# Reshaping an antibody against a mechanosensitive channel

The surface this antibody Fv covers is mostly a helix and the loop that follows it, with neighbouring helices on either side. It belongs to the small-conductance mechanosensitive channel from Pseudomonadota, possibly just one domain of it. Every structure and binding verdict here comes from computation rather than experiment.

Target: MVIPNRKIVGEILHNYGPIRQLNIVVEVAYGTDINVTLGLIAEILHASSRVLQNPAPVCGVSRLAESGIAISITPWVNVPDYVAAVNEVNKTILERFSAHGIVIPVPQREVKMLG

Starting antibody: VH: QVQLQQSGAELVKPGASVKLSCKASGYTFDDRRMYWVKQRPGQGLEWIGEINPDRGQSNFNEKFKSKATLTVDKSSSTAYMQLSSLTSEDSAVYYCTRYTFTQYWGQGTLVTVSA VL: DIQMTQSPASLSVSVGETVTITCRASENVMYALAWYQQKQGKSPQLLVYAAAFKADGVPSRFSGSGSGTQYSLKINSLQSEDFGSYYCQHYLGPPGTFGGGTKLEIK

The predicted pose of the binder on its target:
């Protein structure tokens, strides 16, 4: 995660109204092509009108979790847009990942099929 | 069914200003950034600048920052680009387009700057 | 700004040949890269986005690849309708700069 410049945060609140950083985490299955996935997320963030482009959006792998690879998605938005931006980014991630075969894993449990 | 319909060709004198329009239909105008591209005869594509139609915030290529101004009219779903202090260097086709993983470009507007 | 250097600038080939066009970015663009086809007198048409995903309706003979600073568009078994100009563009952040273009001419 890129830590934003403290000066930018303070000046943006004065000059452009308050901004705040989203903290979205999505997990993708192990074996996923991460670089292609990050590129798709970059397209999603750049296309959204609610996501600020200055400061530039940031995403990256933040954790190798039990069921998958955690990707942190931390763009900036105007404060009044916070809830709408979270909702829209999450929805678009679900839609685009499904369209591109990127799997968001469920919690993993070993199950023996009886059949 | 997404369409970007651009205004007609312009013949203008050096030093004047021109305002080009791009009317969007077939999607929610406020949800997607739009950008403008310049193409001089027989030459490549240049990214001019983009606009957030929800907030009216713009980002520009530094080359065009003093040349172009971007605005929107949400009620008519129309984006505008004003070009100022025209010279022969500004004679080009200008496209509007939006960011997406599917193709949505306007048909282009020819601007000819002639004494 | 991220600069895109595209090569070759022009290429003269026969129908049925395989063509590869390359783009080099001055910085890592993290797969945020598109390829466009432009026929004379027409708007650009998206071929590939996210470096490797084909846009709707794009023939299977087109494919994109690459990573980091180097990306390629490959056209297998070239068809007569494929001649025109080709451009890459990054969209990692503004400005979303284009490559200089490749004019593909049929021999």
């Amino acid at each position: 995660m890129v830590i934003p410049n403290r000066k930018i945060v303070g000046e943006i609140l004065h000059n452009y109204g308050p901004i705040r950083q989203l903290n979205i985490v999505v997990e993708v299955a192990y074996g996923t092509d991460i670089n292609v996935t990050l590129g798709l997320i970059a397209e999603i963030l750049h296309a959204s009108s609610r996501v600020l482009q200055n400061p530039a959006p940031v995403c990256g792998v933040s954790r190798l979790a039990e069921s998958g690879i955690a990707i942190s998605i931390t763009p900036w938005v105007n404060v009044p847009d916070y809830v709408a931006a979270v909702n829209e980014v999450n929805k678009t991630i679900l839609e685009r990942f499904s369209a591109h075969g990127i799997v968001i894993p469920v919690p993993q449990r070993e199950v023996k099929m009886l059949g | 069914q997404v369409q970007l319909q651009q205004s007609g060709a312009e013949l203008v004198k050096p030093g004047a200003s021109v305002k080009l329009s791009c009317k969007a239909s077939g999607y929610t105008f406020d949800d997607r950034r739009m950008y403008w591209v310049k193409q001089r005869p027989g030459q490549g594509l240049e990214w001019i600048g983009e606009i957030n139609p929800d907030r009216g915030q713009s980002n520009f290529n530094e080359k065009f920052k003093s040349k172009a101004t971007l605005t929107v009219d949400k009620s008519s779903s129309t984006a505008y680009m004003q070009l100022s202090s025209l010279t022969s260097e500004d004679s080009a086709v200008y496209y509007c387009t939006r960011y997406t993983f599917t193709q949505y470009w306007g048909q282009g507007t020819l601007v000819t700057v002639s004494a | 700004d991220i600069q895109m250097t595209q090569s070759p600038a022009s290429l003269s080939v026969s129908v049925g040949e395989t063509v590869t066009i390359t783009c080099r970015a001055s910085e890592n663009v993290m797969y945020a890269l598109a390829w466009y086809q432009q026929k004379q007198g027409k708007s650009p048409q998206l071929l590939v986005y996210a470096a490797a995903f084909k846009a709707d309706g794009v023939p299977s003979r087109f494919s994109g690849s690459g990573s980091g600073t180097q990306y390629s568009l490959k056209i297998n078994s070239l068809q007569s309708e494929d001649f025109g100009s080709y451009y890459c563009q990054h969209y990692l952040g503004p400005p979303g700069t284009f490559g200089g273009g490749t004019k593909l001419e049929i021999k």

Numbering is sequential along each chain. Antibody residues are marked heavy-chain or light-chain, and unmarked residues are the target's.

At the outset, heavy-chain R33 hydrogen-bonds to the backbone of H46, S48 and V51, heavy-chain F101 rests against E43 and R96, and light-chain F53 covers V36 and H100. Each design mutates the current lead, initially this antibody, and is compared with it.

## Design 1

Is predicted binding lower or higher after heavy-chain N to R at position 52 and light-chain F to W at position 53? Essentially the same.

The arginine keeps its hold on S49 and adds a salt bridge to D81, while the tryptophan adds a hydrogen bond to the V36 backbone. Heavy-chain D31 loses its salt bridge with R50, however, so gains and losses may cancel.

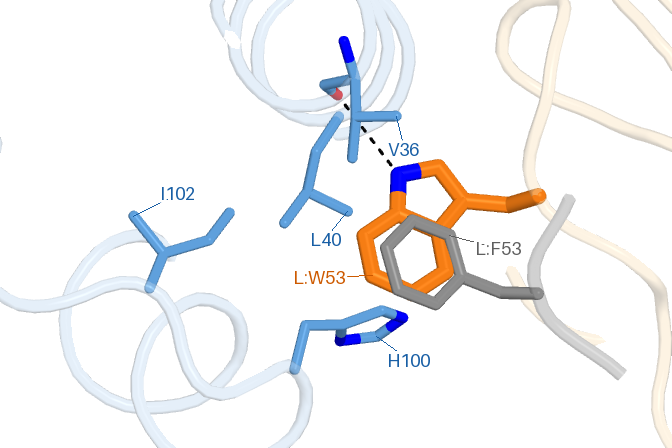
Light-chain F to W at position 53, with the old side chain gray, the new one orange, and target V36, L40 and H100 blue. The close-ups each come from a single predicted structure, whose polar contacts are dashed; only those that persist from model to model count as bonds in the text.

## Design 2

Suppose we introduce heavy-chain F to Y at position 101 and light-chain G to Y at position 93. What happens to modelled binding? Probably very little.

Heavy-chain Y101, in CDR-H3, stays against R96 but no longer leans on E43. Light-chain Y93 reaches Q53 and A56, where glycine has no side chain to offer, yet the pair brings no net benefit.

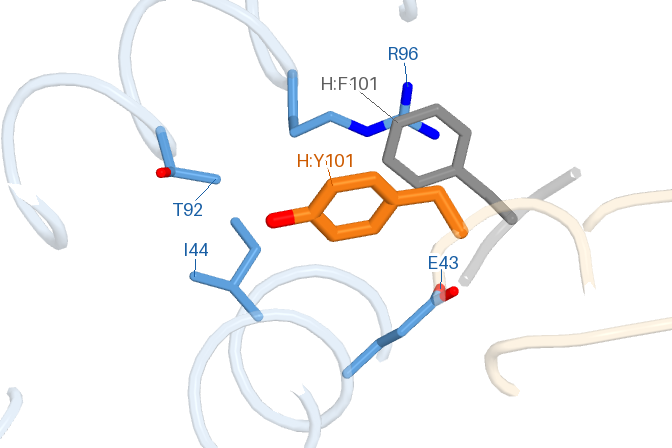
Heavy-chain F to Y at position 101, near E43 and R96.

## Design 3

Do heavy-chain R to K at position 33 and light-chain Y to M at position 31 leave binding better or worse? It is predicted to be about equal.

Lysine keeps the charge and the hydrogen bond to the H46 backbone, but drops those to S48 and V51. Methionine covers N35 and V36 as tyrosine does. Neither original side chain looks indispensable.

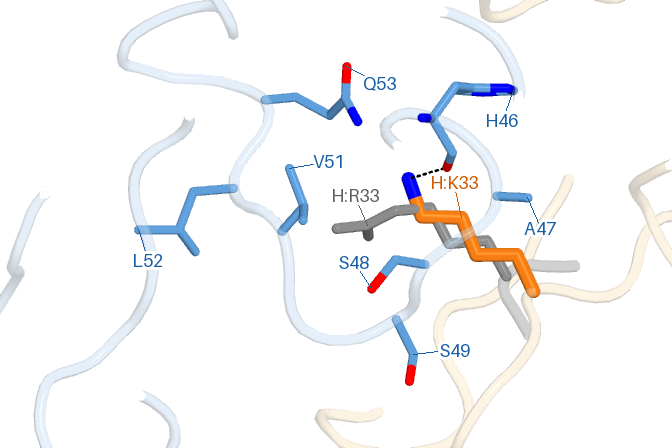
Heavy-chain R to K at position 33, beside H46, S48 and V51.

## Design 4

Is combining heavy-chain R to K at position 33 with heavy-chain Y to D at position 99 a downgrade? No, it is computed to be a lateral move.

Aspartate gives up tyrosine's hydrogen bond to H46 and puts a negative charge near E43, normally an unfavorable arrangement. New backbone hydrogen bonds from heavy-chain D31 and heavy-chain R32 to S49 may compensate.

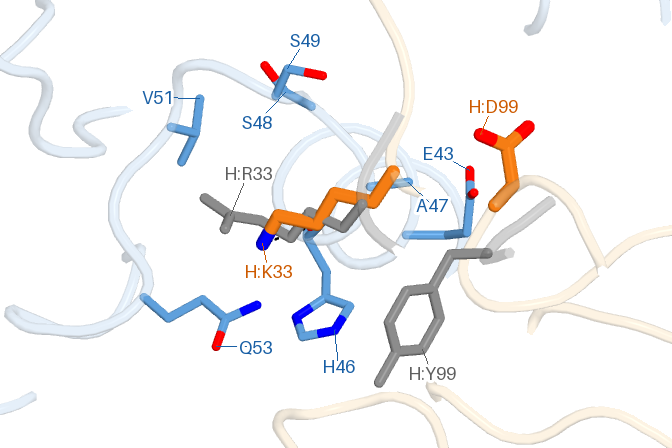
Heavy-chain R to K at position 33 and Y to D at position 99, with E43, H46 and S49.

## Design 5

Would heavy-chain Y to L at position 99 and light-chain P to N at position 94 make a stronger or weaker binder? Neither; predicted binding is comparable.

Leucine still touches H46 but cannot hydrogen-bond to it, and asparagine takes over proline's contact with Q53. That hydrogen bond appears expendable.

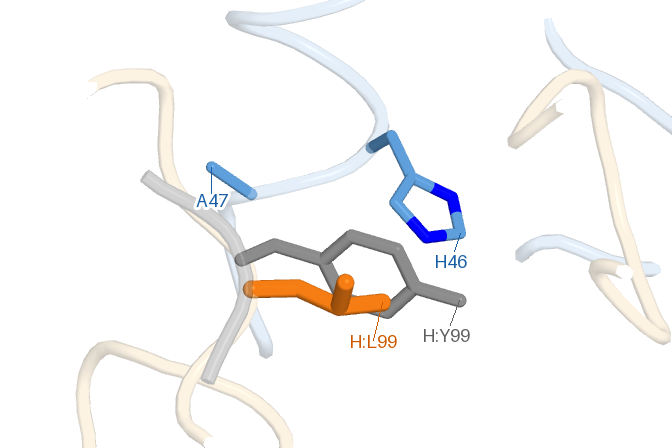
Heavy-chain Y to L at position 99, beside H46 and A47.

## Design 6

Does the antibody bind better with heavy-chain F to L at position 101 and light-chain F to D at position 53? No, it is predicted to bind worse.

Leucine preserves the contacts with E43 and R96 and adds L40. Aspartate, in CDR-L2, loses H100 and sets a charge against nonpolar V36. That makes it the likelier culprit, though the mutations are not tested apart.

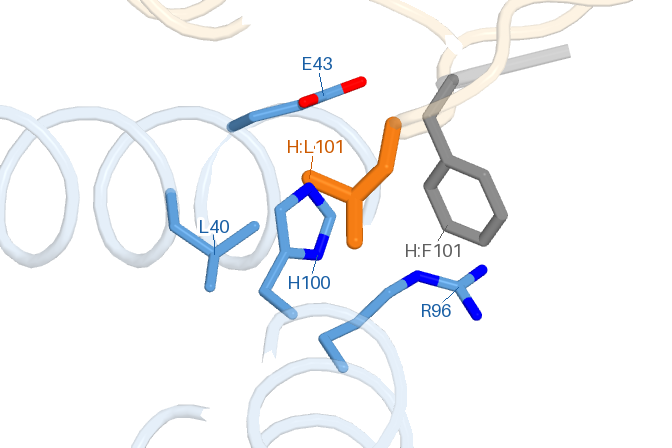
Heavy-chain F to L at position 101, among L40, E43 and R96.

## Design 7

Is modelled binding lower or higher after light-chain A to V at position 52 and light-chain P to L at position 94? Higher, and this becomes the current lead.

Valine reaches V36, which the smaller alanine does not reliably touch, and leucine replaces proline against Q53. Heavy-chain F101 also gains T92, while the salt bridge from heavy-chain D31 to R50 disappears. Better nonpolar packing plausibly outweighs that loss, but neither mutation can claim the credit alone.

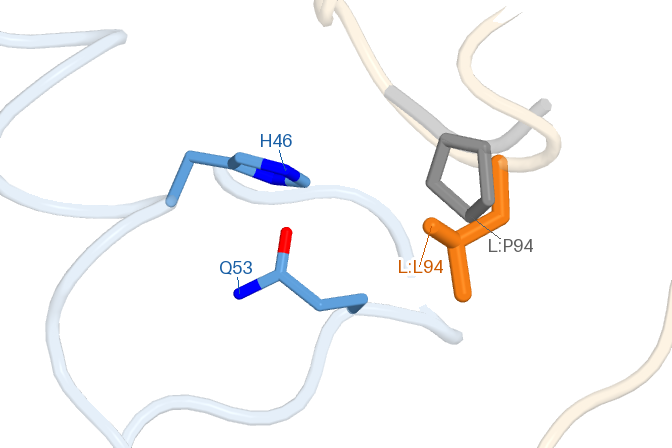
Light-chain P to L at position 94, near H46 and Q53.

## Design 8

Suppose we make heavy-chain R to H at position 32 and light-chain Y to A at position 31. What happens? Predicted binding improves, and both mutations carry forward into the current lead.

Histidine gives up a salt bridge with E88 and only grazes S49. Alanine gives up tyrosine's cover of N35 and V36. Meanwhile, light-chain M30 gains a backbone-to-backbone hydrogen bond with G39, so perhaps shedding bulk lets CDR-L1 settle closer to the helix.

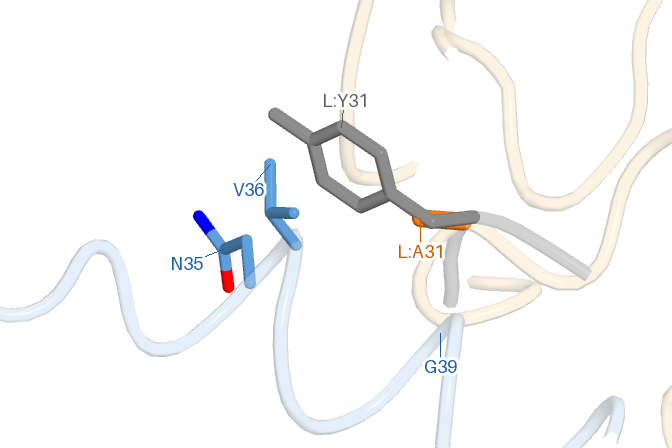
Light-chain Y to A at position 31, with N35, V36 and G39.

## Design 9

Do heavy-chain D to N at position 30 and light-chain F to Y at position 53 help or hurt? Computed binding looks about equal.

The aspartate only brushes S49, and asparagine makes no lasting contact. Tyrosine keeps V36 and H100 and adds L40. As with tryptophan, a large aromatic ring seems at home here.

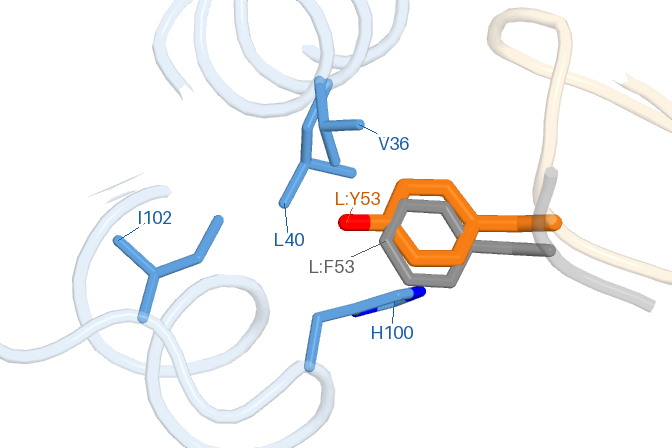
Light-chain F to Y at position 53, against V36, L40 and H100.

## Design 10

Should heavy-chain E to Q at position 50 with light-chain F to H at position 53 count as a downgrade? Yes, a predicted downgrade.

Glutamine turns a simple contact with Q53 into a hydrogen bond. The smaller, more polar histidine keeps H100 but loses V36, and light-chain M30 lets go of L38 and G39. A loosened light-chain grip is a plausible cause.

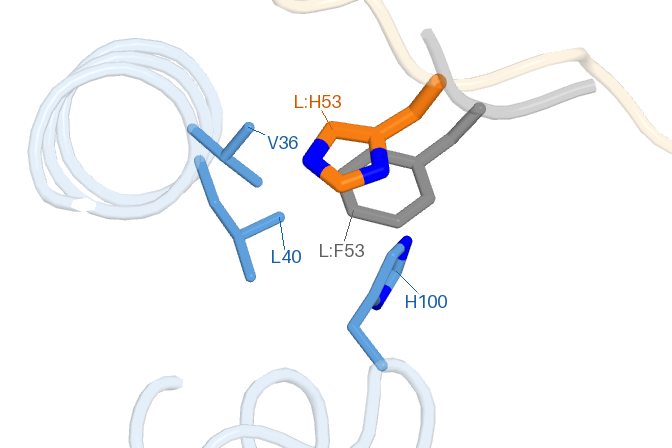
Light-chain F to H at position 53, near V36 and H100.

## Design 11

Would heavy-chain R to P at position 33 and heavy-chain D to G at position 54 give a stronger or weaker binder? Weaker, by prediction.

Proline nestles against A47, S48 and S49 but makes none of arginine's hydrogen bonds. Glycine removes a negative charge near D81, which should help, yet makes no contact itself. Both residues change backbone flexibility, so either could disturb its loop.

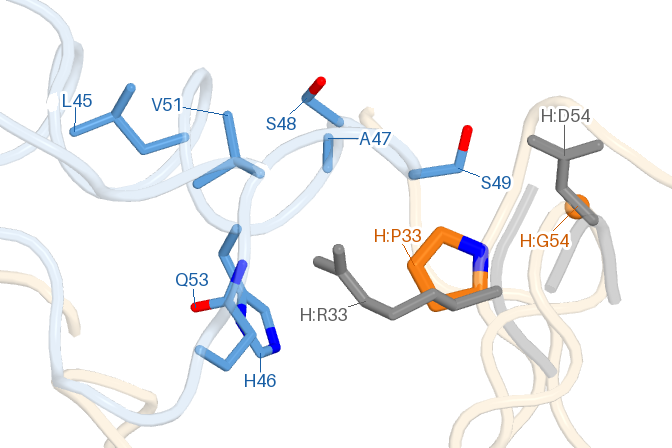
Heavy-chain R to P at position 33 and D to G at position 54, with A47, S48 and S49.

## Design 12

Is binding better with heavy-chain R to N at position 33 and light-chain Y to F at position 91? No, it is modelled as about the same.

Asparagine touches only S49, abandoning arginine's backbone hydrogen bonds, so their loss alone probably doesn't explain design 11. Phenylalanine stays against E43 and H46 without tyrosine's hydrogen bond to E43, a role heavy-chain Y99 picks up.

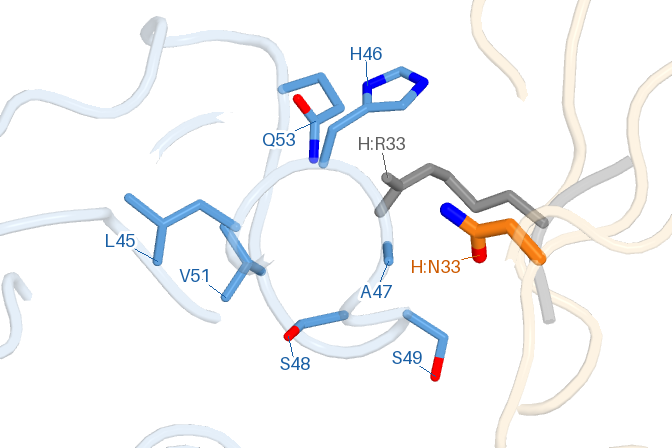
Heavy-chain R to N at position 33, beside H46, S49 and V51.

## Design 13

Is predicted binding lower or higher after heavy-chain R to Y at position 33 and light-chain G to Y at position 93? Higher, making this the current lead.

Heavy-chain Y33 lies across S48, S49 and Q53 and hydrogen-bonds to the V51 backbone, a good use of a flat ring with a polar tip. Light-chain Y93 rests on A56, and heavy-chain D31 regains its salt bridge with R50. The light-chain mutation also appears in design 2 without a gain, hinting that the heavy-chain one matters more.

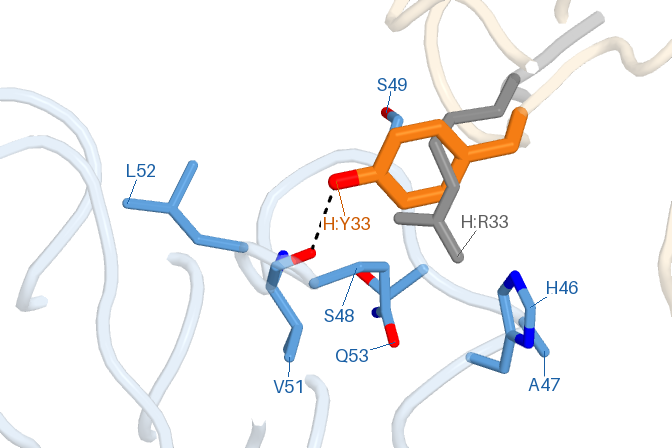
Heavy-chain R to Y at position 33, along S48, S49, V51 and Q53.

## Design 14

Suppose we introduce heavy-chain Y to R at position 33 and heavy-chain T to F at position 100. What happens? Binding is expected to weaken.

Arginine recovers its backbone hydrogen bonds, but heavy-chain H32 loses A47 and heavy-chain F101 loses T92. Phenylalanine, like threonine, only skims the target. The loop may prefer tyrosine's ring to extra hydrogen bonds, although both mutations could contribute.

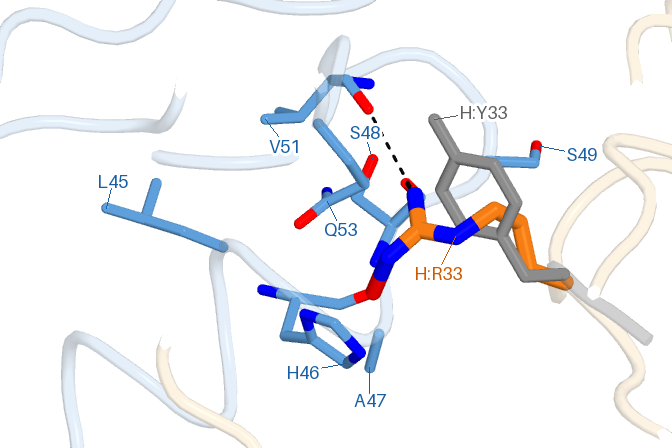
Heavy-chain Y to R at position 33, with H46, S48 and V51.

## Design 15

Do heavy-chain T to F at position 100 and light-chain M to Y at position 30 leave binding better or worse? Neither; the prediction is about equal.

Phenylalanine now settles against E43 and H46. Tyrosine adds L38 and keeps the backbone bond to G39, while light-chain Y93 loses A56. With phenylalanine tolerated here, the return to arginine looks more responsible for design 14.

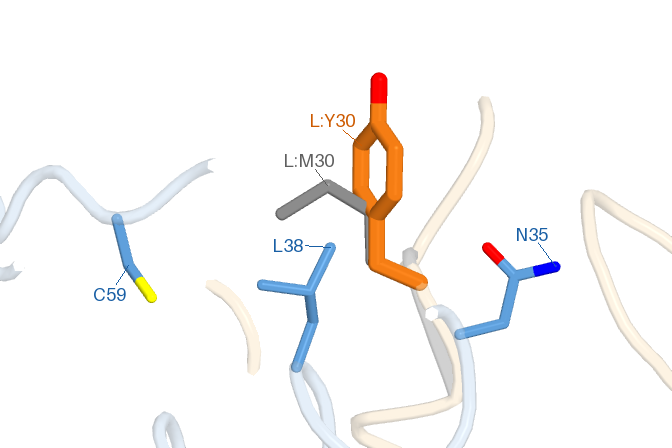
Light-chain M to Y at position 30, near N35 and L38.

## Design 16

Is heavy-chain Y to D at position 99 with heavy-chain T to F at position 100 a downgrade? Yes, computed binding falls.

Aspartate trades tyrosine's contacts with E43 and H46 for A47. Phenylalanine touches H46, but heavy-chain F101 loses T92. Each mutation is tolerated in another design, so the cost probably depends on the combination or on the lead's intervening changes.

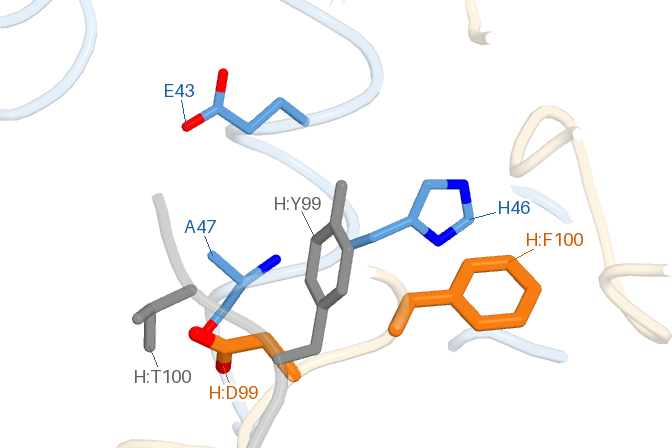
Heavy-chain Y to D at position 99 and T to F at position 100, beside E43, H46 and A47.

## Design 17

Would heavy-chain S to T at position 58 and light-chain M to Y at position 30 strengthen or weaken binding? Neither; it is predicted to stay comparable.

Serine and threonine both sit clear of the target. Tyrosine again adds L38 and preserves the G39 bond, which uses backbone atoms and so needs no particular side chain.

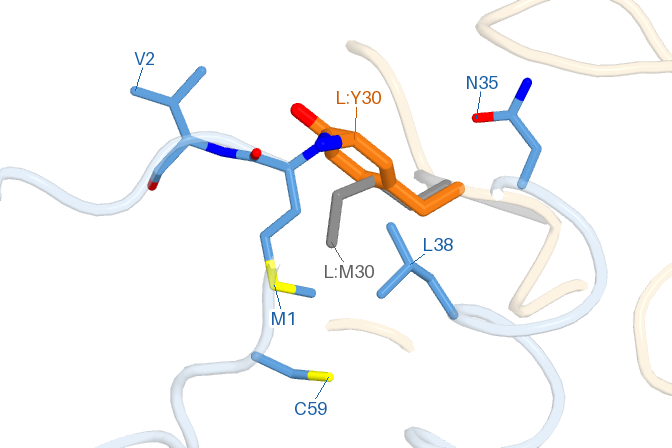
Light-chain M to Y at position 30, with N35, L38 and C59.

## Design 18

Does the antibody bind better with heavy-chain F to P at position 101 and light-chain L to I at position 94? No, modelled binding is about the same.

Proline keeps E43 and R96 but loses I44, A47 and T92, while isoleucine stands in for leucine against Q53. The contacts don't explain why so much lost packing costs so little.

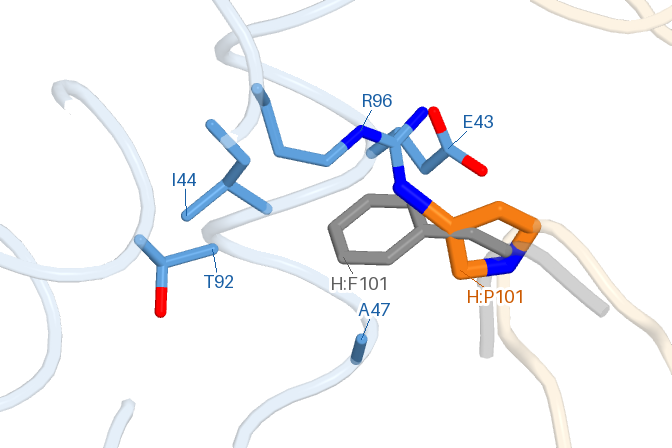
Heavy-chain F to P at position 101, among E43, I44, A47, T92 and R96.

## What this target wants

The best overall is design 13, which also carries the mutations of designs 7 and 8. It is predicted to bind far better than the starting antibody, with a confidently modelled interface.

Final antibody: VH: QVQLQQSGAELVKPGASVKLSCKASGYTFDDHYMYWVKQRPGQGLEWIGEINPDRGQSNFNEKFKSKATLTVDKSSSTAYMQLSSLTSEDSAVYYCTRYTFTQYWGQGTLVTVSA VL: DIQMTQSPASLSVSVGETVTITCRASENVMAALAWYQQKQGKSPQLLVYAAVFKADGVPSRFSGSGSGTQYSLKINSLQSEDFGSYYCQHYLYLPGTFGGGTKLEIK

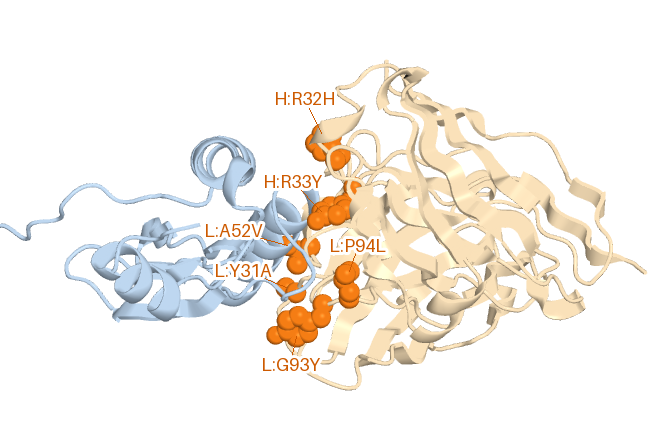
The final complex, with the target pale blue, the antibody pale orange, and side chains that differ from the start as orange spheres.

Along the loop from S48 to Q53, the predictions favor tyrosine at heavy-chain 33, flanked by salt bridges from heavy-chain D31 to R50 and heavy-chain R55 to D81. Around V36 and H100, they favor a large aromatic at light-chain 53 with valine at light-chain 52. Small light-chain A31, heavy-chain H32, aliphatic light-chain L94 and aromatic light-chain Y93 also belong to pairs predicted to improve binding.

Heavy-chain Y99, heavy-chain F101 and light-chain Y91 cover the helix around E43, though each tolerates some substitution. The predictions lean against aspartate or histidine at light-chain 53, proline or a return to arginine at heavy-chain 33, and aspartate at heavy-chain 99 beside phenylalanine at heavy-chain 100. All of these come from paired mutations, but the broad pattern favors close-fitting side chains over simply adding hydrogen bonds or charges.